# Redesigning a minibinder around a target phenylalanine

A phenylalanine on one of the target's helices sat amid a cluster of binder side chains, with a hydrophobic patch beside it and charged residues around the edges. The target was a response regulator transcription factor from a Chitinophagales bacterium, and its partner was a 93-residue minibinder.

Target sequence: METPIKVLVFDDNKRIRDSLEILFTSHTGFEWLGSYMNASEATDQVEIHSPDVVLMDIEMPGINGIEATQDIKREHPEQAIIMLTTFDDDEKVFDAICAGASGYVLKSRPLTDLIDAVKDVHMGGVPMTPSIARKMLDLFKQKNAPLKAEEFELTYREKEVLKHLVNGSSYKMIADNLKVSYETVHSHIKNIYKKLHVNSVSAAVSTALRHRL

Starting binder: MSLADELMEYLREAADRGAERLSPEARELFYATADRIEAAERAGRHLSDREVFQILKQLLYFQVLLERAETEGDPEFFRREAREAARRVLRAI

Computed backbone of the complex, before any changes:
């Protein structure tokens, strides 16, 4: 590589910052731009340094690495950012990636592995393990899972009205059974339609049966 | 089955479920992504776990941007960024 990869680091641990400086200054193909102990000015510092790759610690006092990543990506949407963390099951890691981070690396791995990770990200790759890919697929499925009954947020009265609709009751019969006015039943049904995201009785009944409401 | 196959099948399943959870834009992207994965497989290209991770990252980012467009003060910015994230999904395949 003729042009060195410019690296900037944010990590509150001085030993890590010092180790990364030694790592990236002792290997050819990199330009060490420096390190910061917090991310409070990270967007300005990225603008000043114009790094190719940012290494960002997730857990820092003040602005954490997820917030910093969001801030940087708002101003520099193309900025490659690798998140560094000491723990592999932190769901915050996936929030940071969804905020625009390029990849995720565990500090429990030897720091020398970051040489390849930075090269991979600079060339548009993603440093990851197969378990991370599986975990990401599982999170994607969870985010797009069918709504559960509790998530529709139907009130107790709305559930009673819906149950009667499923049983084929007319609005009048529902009003009589629940001892409320016809207008009250109509209002509940309007709210049920809104909460179930439907526009007809048949769709409301279908949704109720599918989700066991 | 591979992660790519599992993602392809899930994308179609989620898109088929329809409007309860997905905007039209997301449903369209899910179908398009599944179709591109299938086309790649038919051409003999098997997506690696790394490629699947990249696609998932952009899909999640796309959905987050659409949600922010509904809740934040600059919806045009977030919708524009969501369209770009969608293009990145398809270019990754």
């Amino acid at each position: 590589m003729e042009t060195p990869i410019k690296v900037l680091v944010f990590d509150d641990n001085k030993r890590i910052r010092d180790s990364l400086e030694i790592l990236f200054t002792s290997h050819t193909g990199f330009e060490w731009l420096g390190s910061y102990m917090n991310a409070s000015e990270a967007t300005d510092q990225v603008e000043i340094h114009s790094p190719d790759v940012v290494l960002m610690d997730i857990e820092m006092p003040g602005i954490n690495g997820i917030e910093a990543t969001q801030d940087i990506k708002r101003e520099h949407p193309e900025q490659a950012i690798i998140m560094l963390t000491t723990f592999d099951d932190d769901e915050k890691v996936f929030d940071a990636i969804c905020a625009g981070a390029s990849g995720y690396v565990l500090k429990s791995r030897p720091l020398t592995d970051l040489i390849d990770a930075v090269k991979d990200v600079h060339m548009g790759g993603v440093p990851m393990t197969p378990s991370i890919a599986r975990k990401m697929l599982d999170l994607f499925k969870q985010k797009n899972a069918p709504l559960k009954a509790e998530e529709f947020e139907l009130t107790y009265r709305e559930k009673e009205v819906l149950k009667h609709l499923v049983n084929g009751s007319s609005y009048k019969m529902i009003a009589d059974n629940l001892k409320v006015s016809y207008e009250t039943v109509h209002s509940h049904i309007k709210n049920i339609y809104k909460k179930l995201h439907v526009n007809s009785v048949s769709a409301a009944v279908s949704t109720a049966l599918r989700h066991r409401l | 089955m591979s992660l790519a196959d599992e993602l392809m099948e899930y994308l179609r399943e989620a898109a088929d479920r329809g409007a309860e959870r997905l905007s039209p834009e997301a449903r369209e992207l899910f179908y398009a992504t599944a179709d591109r994965i299938e086309a790649a497989e038919r051409a003999g290209r098997h997506l690696s776990d790394r490629e699947v991770f990249q696609i998932l990252k952009q899909l999640l980012y796309f959905q987050v941007l659409l949600e922010r467009a509904e809740t934040e003060g600059d919806p045009e910015f977030f919708r524009r960024e969501a369209r770009e994230a969608a293009r990145r999904v398809l270019r990754a395949i």

Every structure and binding effect described here was computed, and none was measured.

That phenylalanine, Phe140, met the binder's first three helices, while binder Phe53 lay against target Ile97, Val126, Met128 and Met136. A script chose substitutions in the binder, and each variant was compared with the best design so far, called the reference.

## Glutamate 81 to glutamine

The predicted effect of changing glutamate 81 to glutamine was stronger binding. On the binder's fourth helix, Glu81 had only grazed target Pro77, whereas Gln81 rested against it. A neutral amide may be easier than a charge to settle beside a nonpolar ring. This variant became the reference.

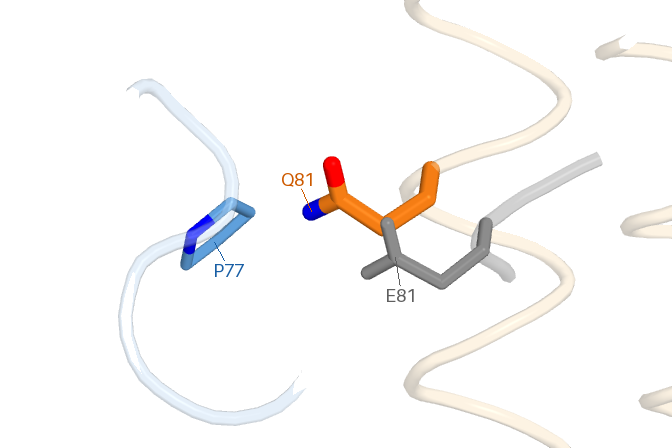
Glutamate 81 (gray) to glutamine (orange), with target Pro77 (blue). Dashes in these pictures mark polar contacts in a single prediction; a bond that most other predictions lack is treated as absent in the text.

## Phenylalanine 78 to arginine

The phenylalanine 78 to arginine variant might well bind less tightly than the reference, according to the prediction. Phe78, also on the fourth helix, had lightly brushed target Arg74. Arg78 put another positive charge there, suggesting repulsion, and the phenylalanine stayed.

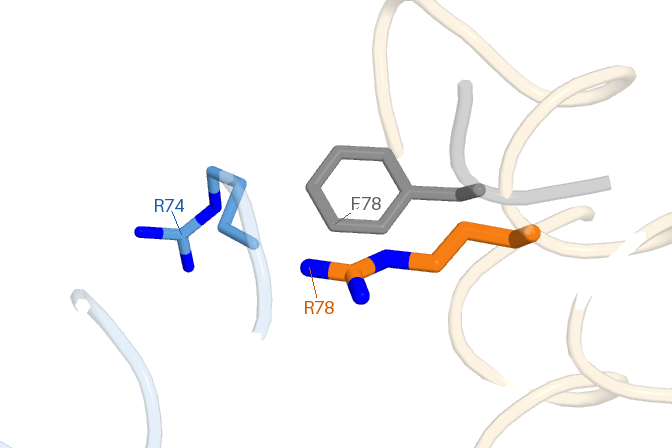
Phenylalanine 78 to arginine, beside target Arg74.

## Glutamate 6 to isoleucine, arginine 21 to serine, glutamate 67 to tyrosine, phenylalanine 77 to lysine

The computed verdict on these substitutions was a severely impaired binder. Binder Glu6 had formed salt bridges with target Arg134 and Lys141, as had Glu67 with target Lys143. Binder Arg21 had hydrogen-bonded to the target backbone at Ala145, and Phe77 had leaned on target Arg74 and Pro77. The variant could not be placed reliably and was dropped. Lost charge pairing was plausible, but no single substitution could be blamed.

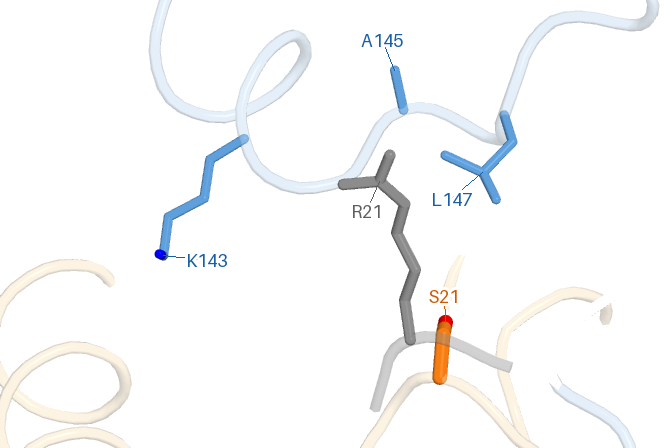
Arginine 21 to serine, overlaid on the earlier pose, with target Lys143, Ala145 and Leu147.

## Glutamine 63 to alanine

Changing glutamine 63 to alanine brought a predicted loss of affinity. From the third helix, Gln63 had touched target Lys143 and hydrogen-bonded to target Asn144. Alanine made no lasting contact, and binder Arg17 and Phe30 also lost contacts with Asn144. The glutamine, which seemed to support a small polar network, was retained.

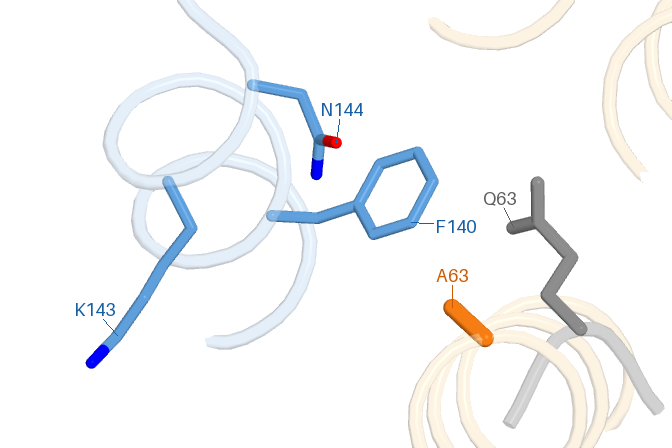
Glutamine 63 to alanine, with target Phe140, Lys143 and Asn144.

## Leucine 7 to glycine, leucine 56 to isoleucine, lysine 57 to glutamine, arginine 88 to histidine

For this variant, binding was expected to be much weaker than the reference's. Both leucines had covered target Leu137 and Phe140, Lys57 had reached target Ile97 and the backbone of Ser102, and Arg88 had paired with target Glu78. No trustworthy arrangement emerged, and the set was discarded. Glycine may have removed packing and loosened the first helix, though its effect was not isolated.

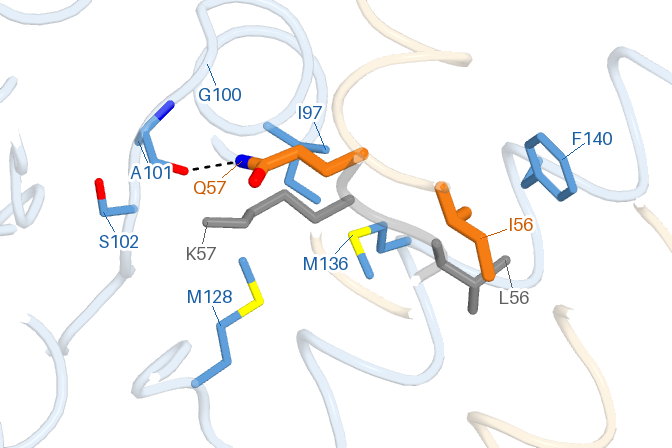
Lysine 57 to glutamine and leucine 56 to isoleucine, with target Ile97, Ser102, Met136 and Phe140.

## Glutamate 6 to tyrosine, tyrosine 10 to glutamate, leucine 11 to arginine, leucine 56 to methionine

The modelled effect of this combination was far weaker binding. Binder Tyr10, Leu11 and Leu56 had all contacted target Phe140. Placing charges near that ring while removing Glu6's salt bridges could explain the result, but the variant's position was too uncertain to tell. The reference stood.

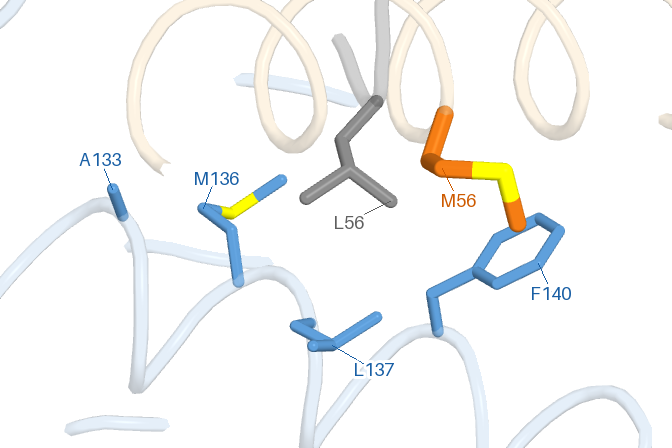
Leucine 56 to methionine, overlaid on the earlier pose, with target Met136, Leu137 and Phe140.

## Phenylalanine 53 to lysine, leucine 60 to phenylalanine, phenylalanine 77 to glutamine, arginine 88 to lysine

Taken together, these substitutions gave a variant predicted to bind far less tightly. Binder Lys53 touched target Ala133 and hydrogen-bonded to the Met128 backbone, but gave up most of Phe53's hydrophobic packing. Binder Phe60 added contacts with target Cys98 and Leu139, Gln77 lost target Pro77, and Lys88 preserved the salt bridge to target Glu78. The charge in the hydrophobic patch was a likely but unproven cause, and none of the four was kept.

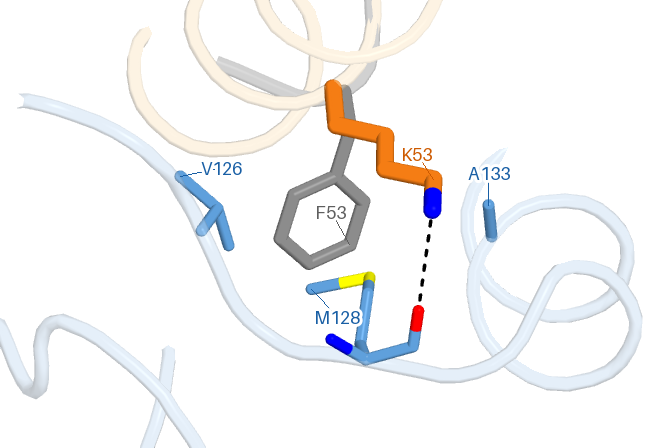
Phenylalanine 53 to lysine, with the old binder overlaid on the new pose beside target Val126, Met128 and Ala133.

## Arginine 17 to glutamine

For arginine 17 to glutamine, the computed verdict was a roughly equivalent binder. From a binder loop, Arg17 had hydrogen-bonded to the target backbone at Asn144 and touched Pro146, while Gln17 merely skimmed target Arg210. The old contacts appeared dispensable, but with nothing gained, Arg17 stayed.

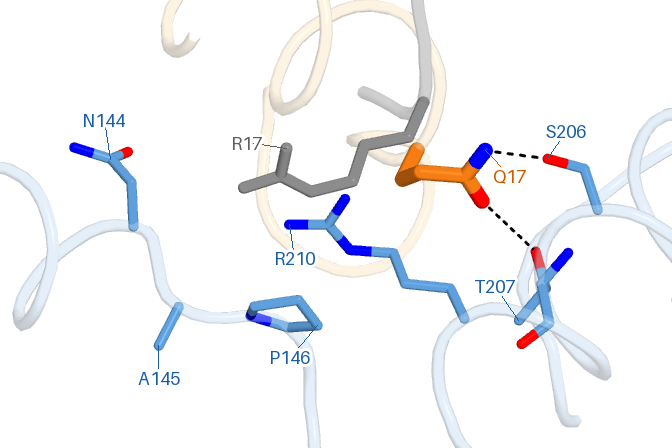
Arginine 17 to glutamine, with target Asn144, Pro146 and Arg210.

## Leucine 60 to isoleucine

The predicted outcome of leucine 60 to isoleucine was a gain of affinity. This third-helix position kept its contacts with target Phe94 and Phe140 and traded Met136 for Ile97. Isoleucine is the same size as leucine but branches nearer the backbone, a shape that may have fitted the patch better. Ile60 joined Gln81 in the reference.

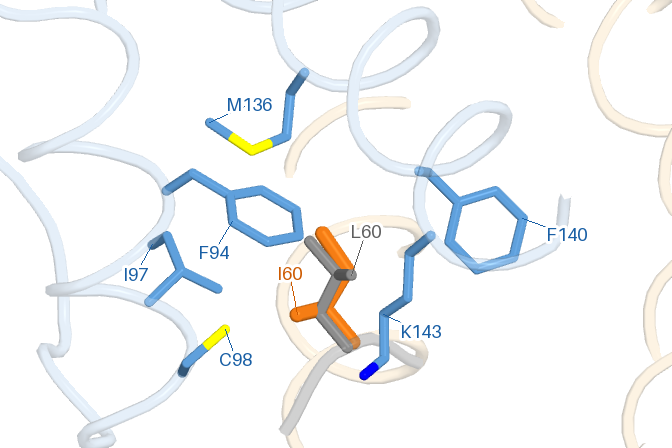
Leucine 60 to isoleucine, with target Phe94, Ile97, Met136 and Phe140.

## Phenylalanine 30 to alanine

With phenylalanine 30 changed to alanine, binding was expected to be on par with the reference's. The second-helix ring had lain against target Phe140 and Asn144, and alanine held neither. Some first-helix contacts disappeared too, so the contacts did not explain this tolerance. Phe30 remained.

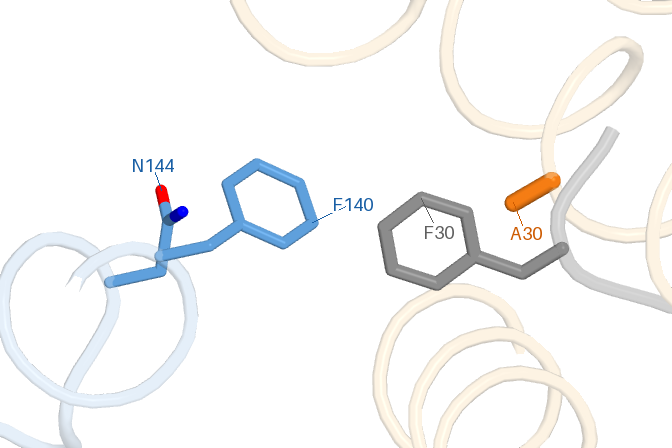
Phenylalanine 30 to alanine, with target Phe140 and Asn144.

## Glutamate 72 to isoleucine

The computed effect of glutamate 72 to isoleucine was much weaker binding. Glu72, in a loop, had made only glancing contact with target Arg74, and Ile72 had no steady partner. Elsewhere, binder Glu20 lost its salt bridge to target Arg210. So faint a local contact hardly explained the drop, though the glutamate may have supported the loop's shape or offered longer-range attraction. It was retained.

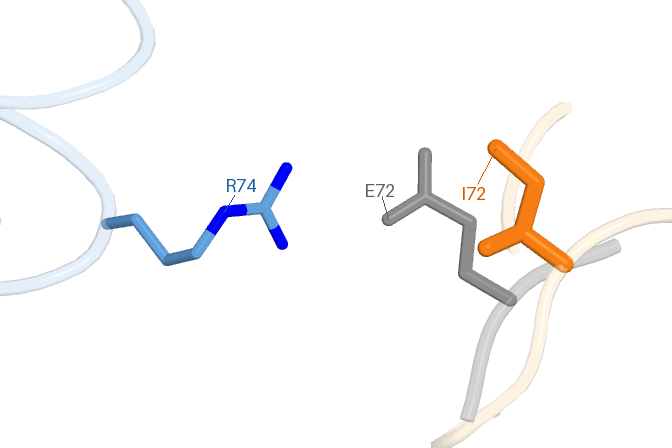
Glutamate 72 to isoleucine, near target Arg74.

## Tyrosine 10 to leucine

Taken alone, tyrosine 10 to leucine might well loosen binding, the prediction suggested. On the first helix, Tyr10 had pressed against target Phe140 and hydrogen-bonded to the backbone of Lys141 and Asn144. Leu10 touched target Leu137 and Lys141, but its side chain could form no hydrogen bonds, and binder Glu6 lost its salt bridge to Lys141. Tyrosine stayed, its ring and hydroxyl both plausibly useful.

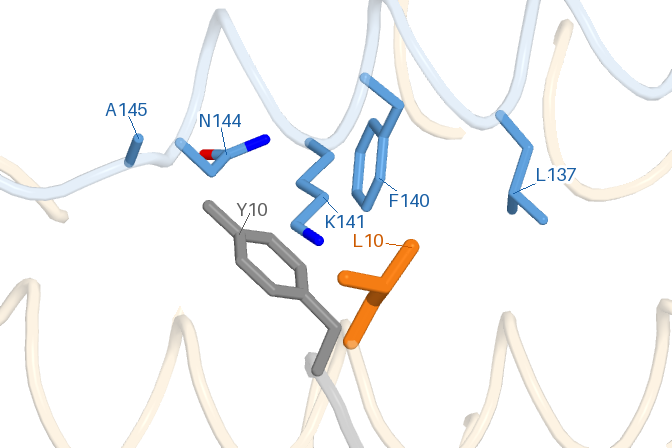
Tyrosine 10 to leucine, with target Leu137, Phe140, Lys141 and Asn144.

## Leucine 11 to proline, phenylalanine 30 to glutamate, isoleucine 60 to phenylalanine, phenylalanine 78 to glutamate

The modelled verdict here was a greatly impaired binder. Binder Leu11, Phe30 and Ile60 had surrounded target Phe140, and Phe78 had rested on target Arg74. The variant found no dependable docking position and was set aside. A helix-breaking proline or a charge beside Phe140 could each have contributed.

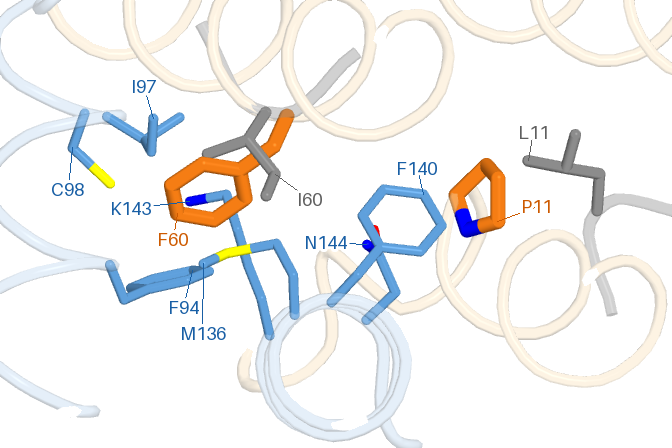
Isoleucine 60 to phenylalanine and leucine 11 to proline, overlaid on the earlier pose, with target Phe94, Ile97 and Phe140.

## Glycine 18 to proline, alanine 19 to asparagine, phenylalanine 78 to tyrosine, alanine 86 to glycine

This set produced a predicted gain of affinity. Binder loop positions 18 and 19 had lacked steady contacts, but Pro18 now met target Arg210, and Asn19 hydrogen-bonded to the target backbone at Asn144 and touched Pro146. Nearby, binder Arg21 gained a salt bridge to target Glu151, although the first helix shed some contacts.

Binder Tyr78 only brushed target Arg74, and position 86 still had no steady partner. A stiffer, better-engaged loop was thus a reasonable explanation, though untested on its own. All four substitutions entered the reference.

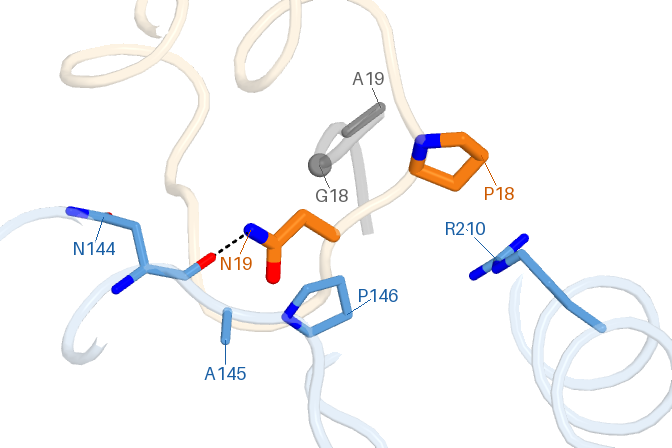
Alanine 19 to asparagine and glycine 18 to proline, with the old binder overlaid on the new pose beside target Asn144, Pro146 and Arg210.

## Leucine 3 to glutamate

For leucine 3 to glutamate, binding was expected to be weaker than the reference's. Early in the first helix, Leu3 had covered target Ala133, Arg134 and Leu137. Glu3 formed a salt bridge with Arg134 but left the nonpolar neighbours. The charge pair apparently did not repay the lost packing, so Leu3 stayed.

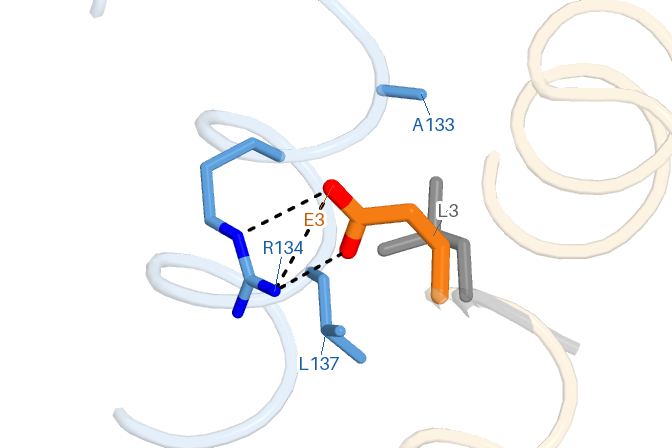
Leucine 3 to glutamate, with target Ala133, Arg134 and Leu137.

## Glutamate 20 to asparagine

Changing glutamate 20 to asparagine left predicted binding about the same. In the loop, Glu20 had paired with target Arg210, hydrogen-bonded to His211 and touched Phe152, His197 and Thr207. Asn20 kept none of this, while binder Arg17 regained its bond to the target's Asn144 backbone. That may have compensated, but the contacts gave no full explanation. The reference was unchanged.

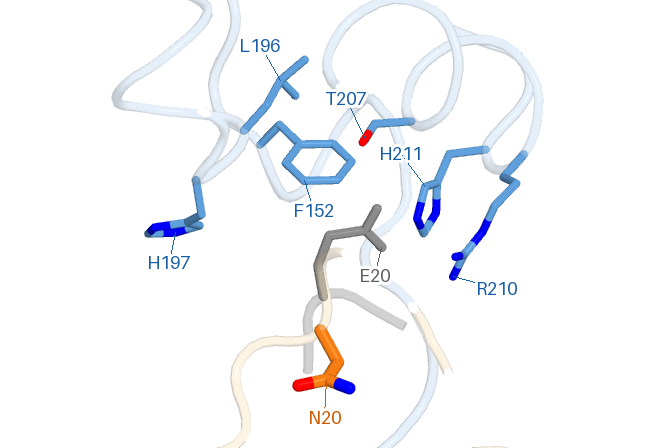
Glutamate 20 to asparagine, with target Phe152, His197, Arg210 and His211.

## The final design and what this target wants

The best design combined glutamate 81 to glutamine, leucine 60 to isoleucine, glycine 18 to proline, alanine 19 to asparagine, phenylalanine 78 to tyrosine and alanine 86 to glycine. It was predicted to bind far better than the start, with a confidently modelled interface.

Final binder: MSLADELMEYLREAADRPNERLSPEARELFYATADRIEAAERAGRHLSDREVFQILKQLIYFQVLLERAETEGDPEFYRRQAREAGRRVLRAI

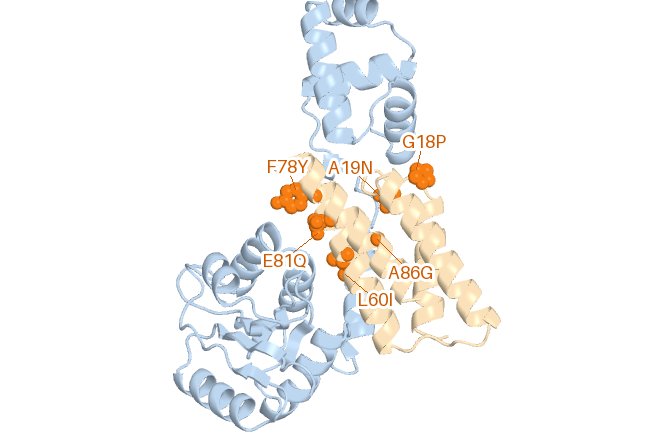
The final complex, with the target pale blue, the binder pale orange and side chains that differ from the start as orange spheres.

The predictions favored hydrophobic coverage of target Phe140 and the adjoining patch by the binder's first and third helices. Single substitutions supported leucine at binder position 3, tyrosine at 10 and isoleucine at 60. The case for binder Leu7, Leu11, Phe53 and Leu56 rested on contacts and combined changes, as did that for the salt bridges of Glu6 and Glu67.

Around that core, the predictions preferred a hydrogen-bonding glutamine at binder position 63, glutamate at 72 and neutral glutamine at 81, with Pro18 and Asn19 favored as part of a group. Binder Arg17, Glu20 and Phe30 each tolerated the replacement tried, despite their contacts. The modelling argued against putting charges into the hydrophobic contacts, placing a positive charge beside target Arg74, or assuming that a residue with little contact, such as binder Glu72, is free to change.